# Fitting a minibinder to a tRNA methyltransferase

This site asks a binder to satisfy several kinds of chemistry at once. A glycine-rich cleft mixes exposed backbone with greasy side chains, acidic groups sit along its edges, and a neighboring helix carries arginine and lysine. The target is tRNA (adenine(22)-N(1))-methyltransferase from Eubacteriales, and the binder is a 64-residue miniprotein.

Target sequence: MNGASDFSLDNRLALCADFVRDGAKVADIGTDHAYLPVWLCRIGRCDTAIAADINPLPLERGIETINNSGLNNRIEARLSNGLEKISGDEADDIVIAGMGGELISQIIENWEFSKDRSKHFILQPMTKSEELMRWLFANGFSVIKRDCCTAANKCYTVILAEYSGEVRTVSESDLYLYGLDPKNNPMHRRFIEGCVRRLLKQAKGNPVCAETARILEESFK

Starting binder: GPPPNSYAIYSVQIIEKKFEKAPPSEYFLILDDLEEMREFLGPLDEETEERYEALRAAILEKLK

A model of the two together, with the target as the first chain:
Amino acid sequence: MNGASDFSLDNRLALCADFVRDGAKVADIGTDHAYLPVWLCRIGRCDTAIAADINPLPLERGIETINNSGLNNRIEARLSNGLEKISGDEADDIVIAGMGGELISQIIENWEFSKDRSKHFILQPMTKSEELMRWLFANGFSVIKRDCCTAANKCYTVILAEYSGEVRTVSESDLYLYGLDPKNNPMHRRFIEGCVRRLLKQAKGNPVCAETARILEESFK
Amino acid sequence: GPPPNSYAIYSVQIIEKKFEKAPPSEYFLILDDLEEMREFLGPLDEETEERYEALRAAILEKLK
Repeated sequence: MNGASDFSLDNRLALCADFVRDGAKVADIGTDHAYLPVWLCRIGRCDTAIAADINPLPLERGIETINNSGLNNRIEARLSNGLEKISGDEADDIVIAGMGGELISQIIENWEFSKDRSKHFILQPMTKSEELMRWLFANGFSVIKRDCCTAANKCYTVILAEYSGEVRTVSESDLYLYGLDPKNNPMHRRFIEGCVRRLLKQAKGNPVCAETARILEESFK
Repeated sequence: GPPPNSYAIYSVQIIEKKFEKAPPSEYFLILDDLEEMREFLGPLDEETEERYEALRAAILEKLK
């Protein structure tokens, strides 16, 4: 086995991979080392993939991983600012992970093909998941499912979204809770507990944050 | 592996724009946002490091 083939996905990327549809053409945005698209192609989930990154150095690391895995005829490394160099017919499932929720929203908003009901967006915000959720609901995207995981002692959420055309306003608490069941799922509870801690820190200047934190606390009791 | 920092400069720019538009009552929240963002970015290139440090210093100065 080549050195790149010794890797395994961390829990965060493994959860993203679980959300990718069987047979999908996948585009991995901000791919760093290309571990996710290599994994997806190796296990047979995807026949082809695009491993995209905005910077040449991370992309060179991705190219090395792809080549060492013998997948250079199936996975294309591509220099792209978000989705700018990805056409709609090249990708069915789009993974955007390892970024803040607001940046993820901008990447989706700036893509000409995002309002296509056949596309699945698999989104892993490092921060500001609630602002990503707000943007999704306000812009006609539906959240199909959601889950949580821990990696490197931090808890993360992964969101599966698709364009539906339904614009919704949801409560502040539902921006955190929609698609999660913290009362019955310990990993969802861990994620929501982290949200509560952050909201309580913010509450000194914002009473909506305090009210939202109280509602979230009740959700797992 | 650690989260990629390929988009780090754009992450900093988002917070710069929030700071430019913010009333003073929000400066604590913007600093919190910046510190949370910094925790996941890992090593930064020189340009991004300079922008991060300048932004952090500017927010802290307003909070004095």

Every structure and outcome here is a computed prediction, not an assay result. Each variant is compared with the parent sequence, the best design up to that point. Mutations always refer to the binder.

## 1. Positions 6 and 28

p.Ser6His + p.Phe28Asn is predicted to diminish binding. In the binder's opening loop, Ser6 hydrogen-bonds to the target's Asp53 and Asn55, whereas histidine only rests against Asn55 and Pro58. On helix 2, Asn28 gives up phenylalanine's faint contact with target Lys201. The lost hydrogen bonds are the likelier cost, though the mutations come as a pair.

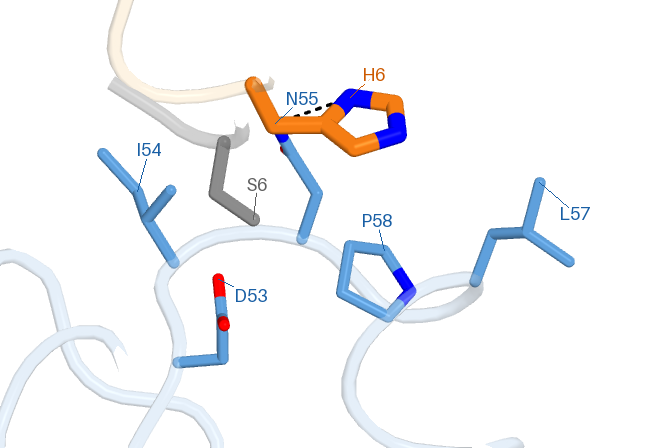
p.Ser6His near target Asp53, Asn55 and Pro58, with the old side chain gray, the new one orange and target residues blue. Here and below, any dashes link polar atoms that lie close in one sampled model; only those that persist from model to model count as bonds in the text.

## 2. Positions 29 and 36

With p.Leu29Phe + p.Glu36Ile, the modelled interaction gets much weaker. Phe29 lies against target Gln202, as leucine does. Further along helix 2, Ile36 replaces a salt bridge to target Arg198 with simple packing and leaves Thr127. A greasy group beside that charge, extra bulk at 29, or both could be responsible.

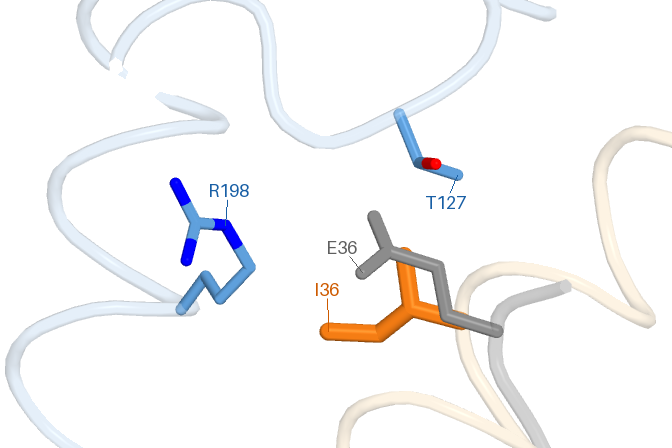
p.Glu36Ile beside target Thr127 and Arg198.

## 3. Positions 1 and 2

p.Gly1His + p.Pro2Arg leaves predicted binding about the same. The original residues only graze the target's Asp10, Arg12 and Asp32, and their replacements find no lasting partner. This tip of the binder seems to contribute little.

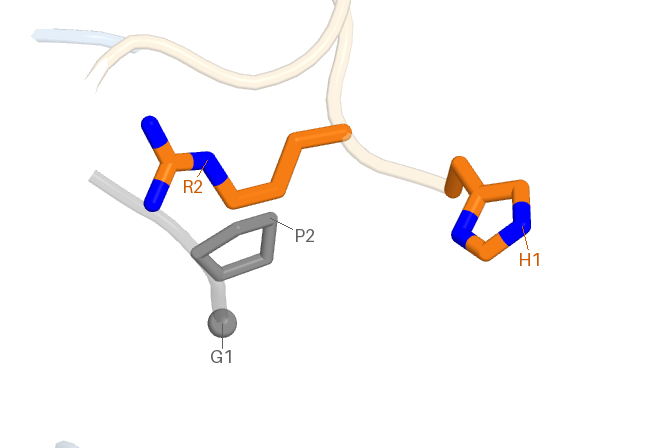
p.Gly1His + p.Pro2Arg, with the old binder laid onto the new pose and no target residue close enough to draw.

## 4. Positions 32 and 36

The modelled interaction holds steady with p.Asp32Asn + p.Glu36Asp. The neutral Asn32 and shorter Asp36 drop the salt bridges to target Lys201 and Arg198, merely brushing that surface. These bridges appear dispensable here, so a lost bridge alone probably does not explain variant 2.

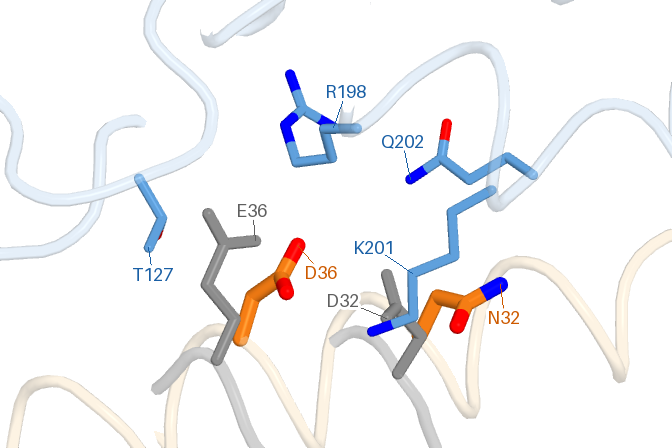
p.Asp32Asn + p.Glu36Asp near target Thr127, Arg198, Lys201 and Gln202.

## 5. Positions 7 and 29

p.Tyr7Leu + p.Leu29Tyr is predicted to diminish binding sharply. In the parent, Tyr7 reaches from helix 1 to the target's Ile54, Met99 and Leu103 and hydrogen-bonds to the Gly82 backbone. Leucine offers neither that reach nor a hydroxyl, while Tyr29 adds bulk where Leu29 meets target Gln202. The variant has no reliable placement, so its contacts cannot be read.

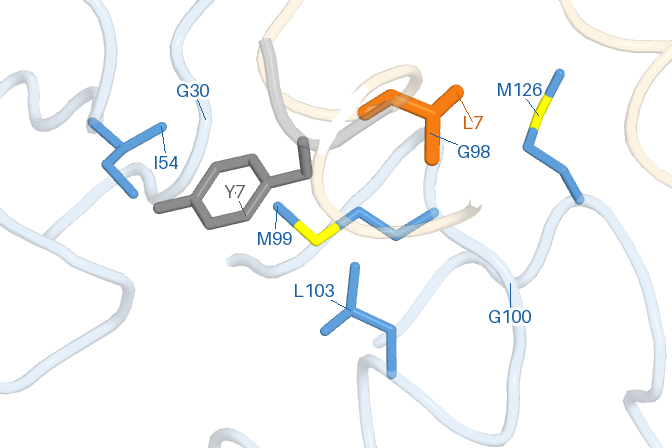
p.Tyr7Leu with target Gly30, Ile54, Met99 and Leu103.

## 6. Position 32

p.Asp32Ile makes little difference to predicted binding. Isoleucine loses the salt bridge to target Lys201 but lies against that residue and Gln202. The binder's Phe28 and Leu29 also pick up contacts with target residues 204 to 206, so packing may offset the missing charge.

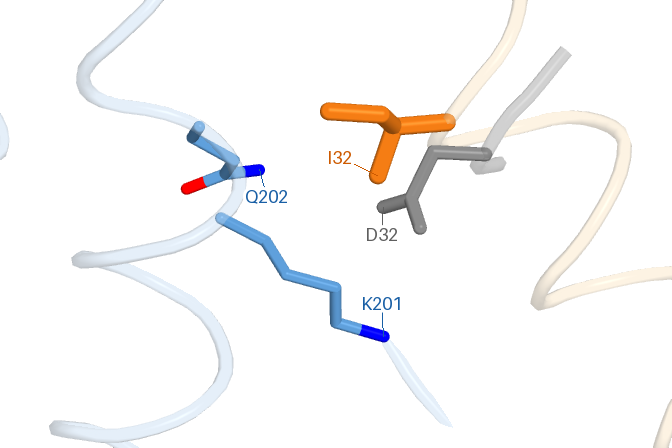
p.Asp32Ile beside target Lys201 and Gln202.

## 7. Position 40

With p.Phe40Asn, the modelled interaction gets stronger. At the end of helix 2, phenylalanine presses on target Met99, Met126 and Thr127, while asparagine keeps Thr127. Elsewhere, the binder's Asn5 gains a hydrogen bond to the target's Gly98 backbone, and Glu39 makes one through its own backbone to Lys154. Tyr7 gains packing against target Gly30 but loses its bond to Gly82.

Removing the bulky ring may let the binder settle differently into the cleft. This variant becomes the parent sequence.

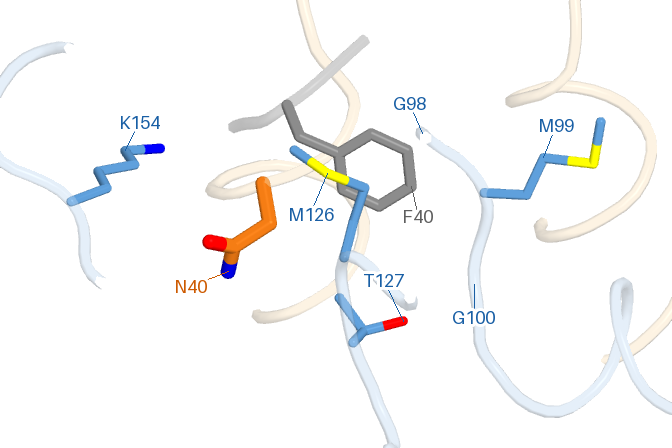
p.Phe40Asn among target Met99, Met126, Thr127 and Lys154.

## 8. Positions 5 and 32

Predicted binding falls with p.Asn5Leu + p.Asp32Leu. Leu5 cannot make asparagine's hydrogen bond to the target's Gly98 backbone. In this parent, the binder's Asp32 forms salt bridges with target Arg198 and Lys201 and a hydrogen bond with Gln202, which leucine trades for packing. The earlier tolerance of Ile32 points toward position 5, but that parent's Asp32 was less engaged, so either mutation could matter.

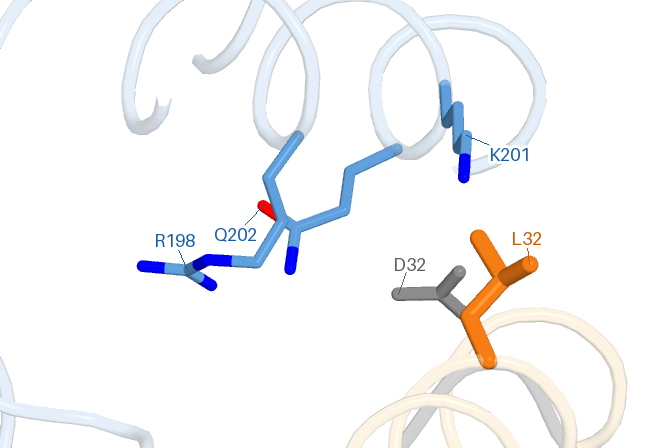
p.Asp32Leu near target Arg198, Lys201 and Gln202.

## 9. Position 33

p.Asp33Leu makes the modelled interaction far weaker. Asp33, on helix 2, sits near the target's like-charged Glu102, but it also forms a salt bridge with Lys128. Leucine removes both the repulsion and the attraction, and no dependable pose emerges. A greasy side chain probably suits this charged spot poorly.

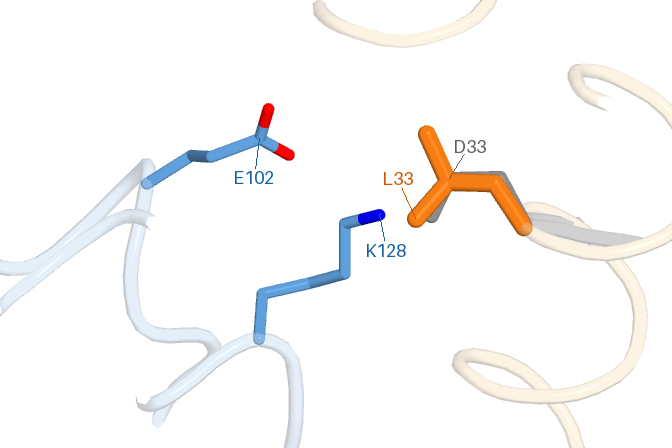
p.Asp33Leu near target Glu102 and Lys128, with the variant laid onto the earlier design's pose.

## 10. Position 7

On its own, p.Tyr7Leu is predicted to diminish binding severely. The parent's tyrosine nestles among target Gly30, Ile54, Met99 and Leu103, hydrogen-bonding to Asp53 and to the backbone of Gly30 and Ile54. With leucine, the binder's position becomes uncertain. Hydrophobicity alone evidently does not satisfy this pocket, and this mutation may be enough to explain variant 5.

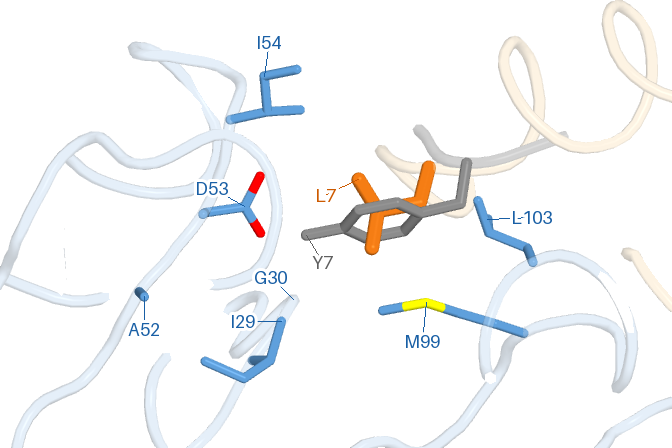
p.Tyr7Leu with target Gly30, Asp53, Ile54, Met99 and Leu103.

## 11. Positions 9 and 11

p.Ile9Pro + p.Ser11Asp is predicted to boost binding. Both lie in helix 1, where neither Ile9 nor Pro9 holds a contact with the target. Ser11 only skims target Gly100 and Leu103, whereas aspartate hydrogen-bonds to the Gly100 backbone and rests on Leu103. Tyr7 now bonds to the target's Ser80 and Gly82 backbone, and Asn40 to Tyr156, though Glu39 loses its bond to Lys154.

A carboxylate is a good partner for an exposed backbone NH, making Asp11 the more obvious contributor, but proline could help by shaping the helix. Both mutations pass into the new parent sequence.

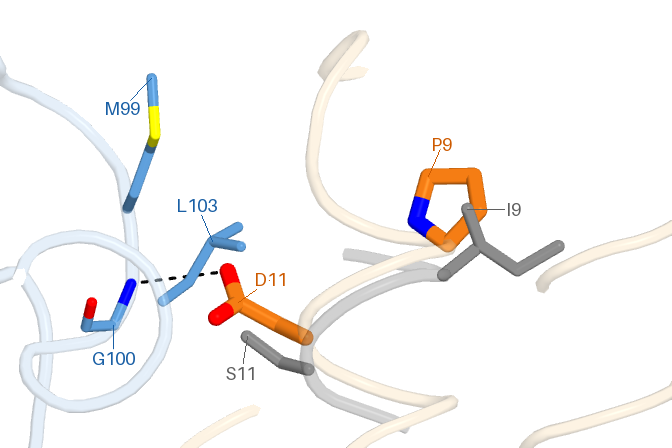
p.Ile9Pro + p.Ser11Asp with target Met99, Gly100 and Leu103.

## 12. Positions 8 and 37

Predicted binding is essentially unchanged by p.Ala8Ser + p.Met37Phe. Position 8 stays clear of the target, and Phe37, like methionine, only brushes target Thr127. The binder's Glu36 and Glu39 gain hydrogen bonds without evident benefit.

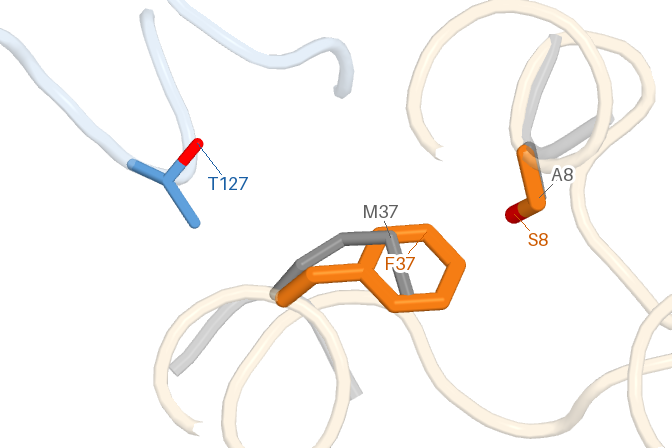
p.Ala8Ser + p.Met37Phe with target Thr127.

## 13. Positions 29 and 40

p.Leu29Asn + p.Asn40Met leaves the modelled interaction about as strong. Asn29 still meets target Gln202. Met40 keeps asparagine's contacts with target Met126, Thr127 and Lys154, and touches Tyr156 without the hydrogen bond. The gain in variant 7 may therefore owe more to shedding a rigid ring than to adding polarity.

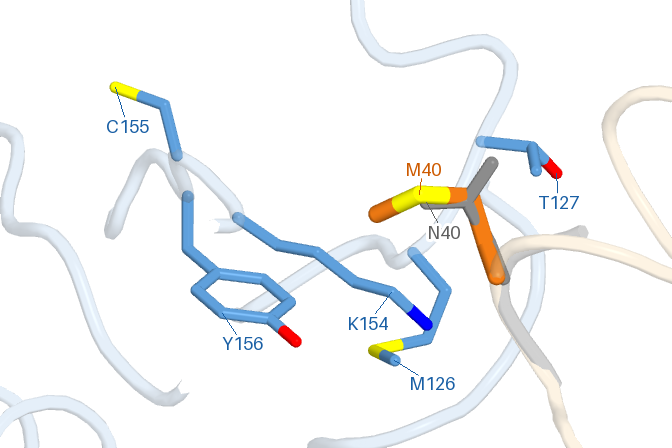
p.Asn40Met among target Met126, Thr127, Lys154 and Tyr156.

## 14. Positions 7 and 41

The modelled interaction gets weaker with p.Tyr7Lys + p.Leu41Ile. Lysine hydrogen-bonds to the target's Gly30 backbone and forms a salt bridge with the target's Asp32. However, it abandons tyrosine's contacts with Ile54, Leu103, Ser80 and Gly82, and the binder's Ser6 loses its bond to Asp53. In the loop after helix 2, Ile41 keeps target Met126 and adds Met99. The poorly filled pocket is the likelier cause.

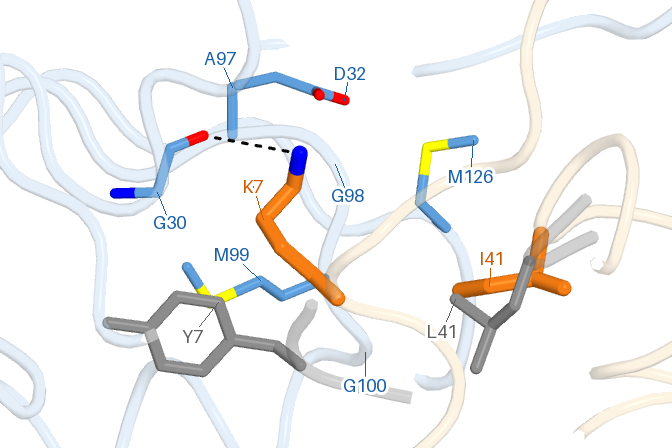
p.Tyr7Lys + p.Leu41Ile near target Gly30, Asp32, Met99 and Met126.

## 15. Positions 7 and 11

p.Tyr7Phe + p.Asp11Arg brings a large drop in predicted binding. Phenylalanine keeps the ring but lacks the hydroxyl for bonding to the target's Ser80 and Gly82 backbone. Arginine puts a long, positive side chain where aspartate accepts a hydrogen bond from target Gly100. With no trustworthy pose and both changes made together, their effects cannot be separated.

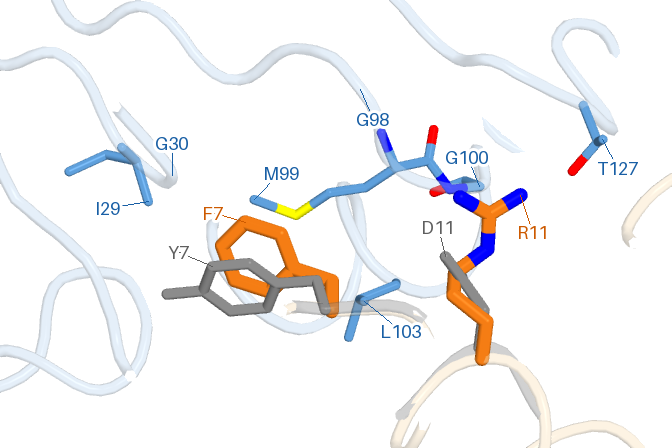
p.Tyr7Phe + p.Asp11Arg near target Gly30, Met99, Gly100 and Leu103, with the variant laid onto the earlier design's pose.

## 16. Positions 7 and 36

p.Tyr7Lys + p.Glu36Asp is predicted to diminish binding. Asp36 preserves glutamate's contact with target Thr127 and its salt bridge to Arg198. Lys7 again bonds to the target's Gly30 backbone but misses Ile54 and Leu103, and Ser6 again loses Asp53. The resemblance to variant 14 implicates the loss of tyrosine.

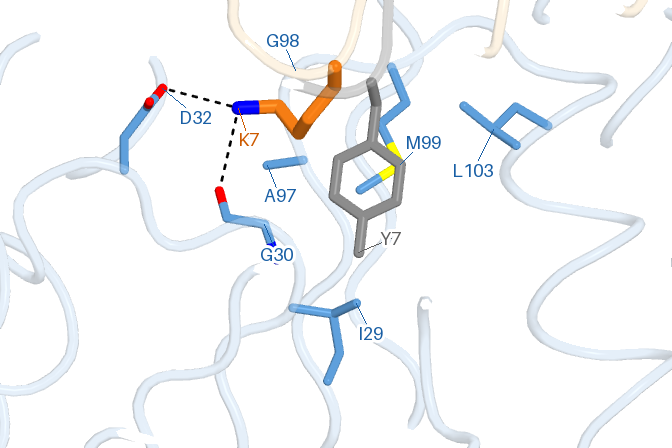
p.Tyr7Lys with target Gly30, Asp32, Gly98, Met99 and Leu103.

## What the predictions favor

The best design is variant 11, carrying p.Ile9Pro + p.Ser11Asp + p.Phe40Asn. It is predicted to bind far more strongly than the starting design, with a confidently modelled interface.

Final binder: GPPPNSYAPYDVQIIEKKFEKAPPSEYFLILDDLEEMRENLGPLDEETEERYEALRAAILEKLK

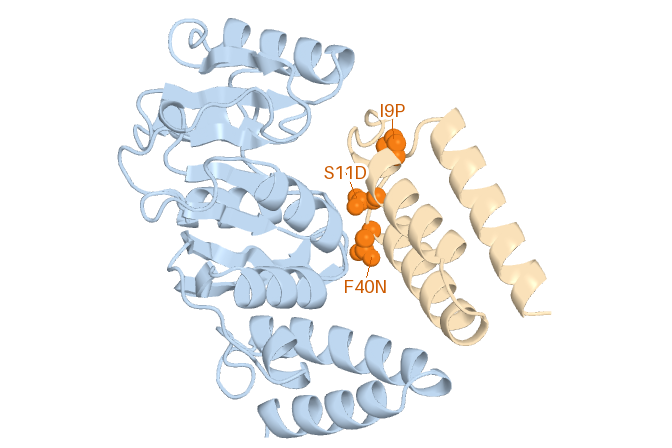
The final complex, with the target pale blue, the binder pale orange and side chains that differ from the start as orange spheres.

Above all, the predictions favor tyrosine at binder position 7, with its ring among target Ile54, Met99 and Leu103 and its hydroxyl reaching backbone. Around it they favor compact hydrogen-bonding residues: Asn5 for target Gly98, Ser6 for Asp53 and Asn55, and Asp11 for Gly100, although each was changed only alongside another mutation. The binder's Tyr10 and Ile14 extend the packing over target Leu103, and Lys18 pairs with Glu102, but these remain untested.

On helix 2, the predictions favor Asp33 beside target Lys128, an acid at 36 facing Arg198, and asparagine at 40, where methionine also seems acceptable. Aspartate suits position 32, though the starting design tolerates substitutes. The clearest things to avoid are replacing Tyr7, putting leucine at 33 and keeping phenylalanine at 40, with aromatic residues at 29 and isoleucine at 36 also suspect.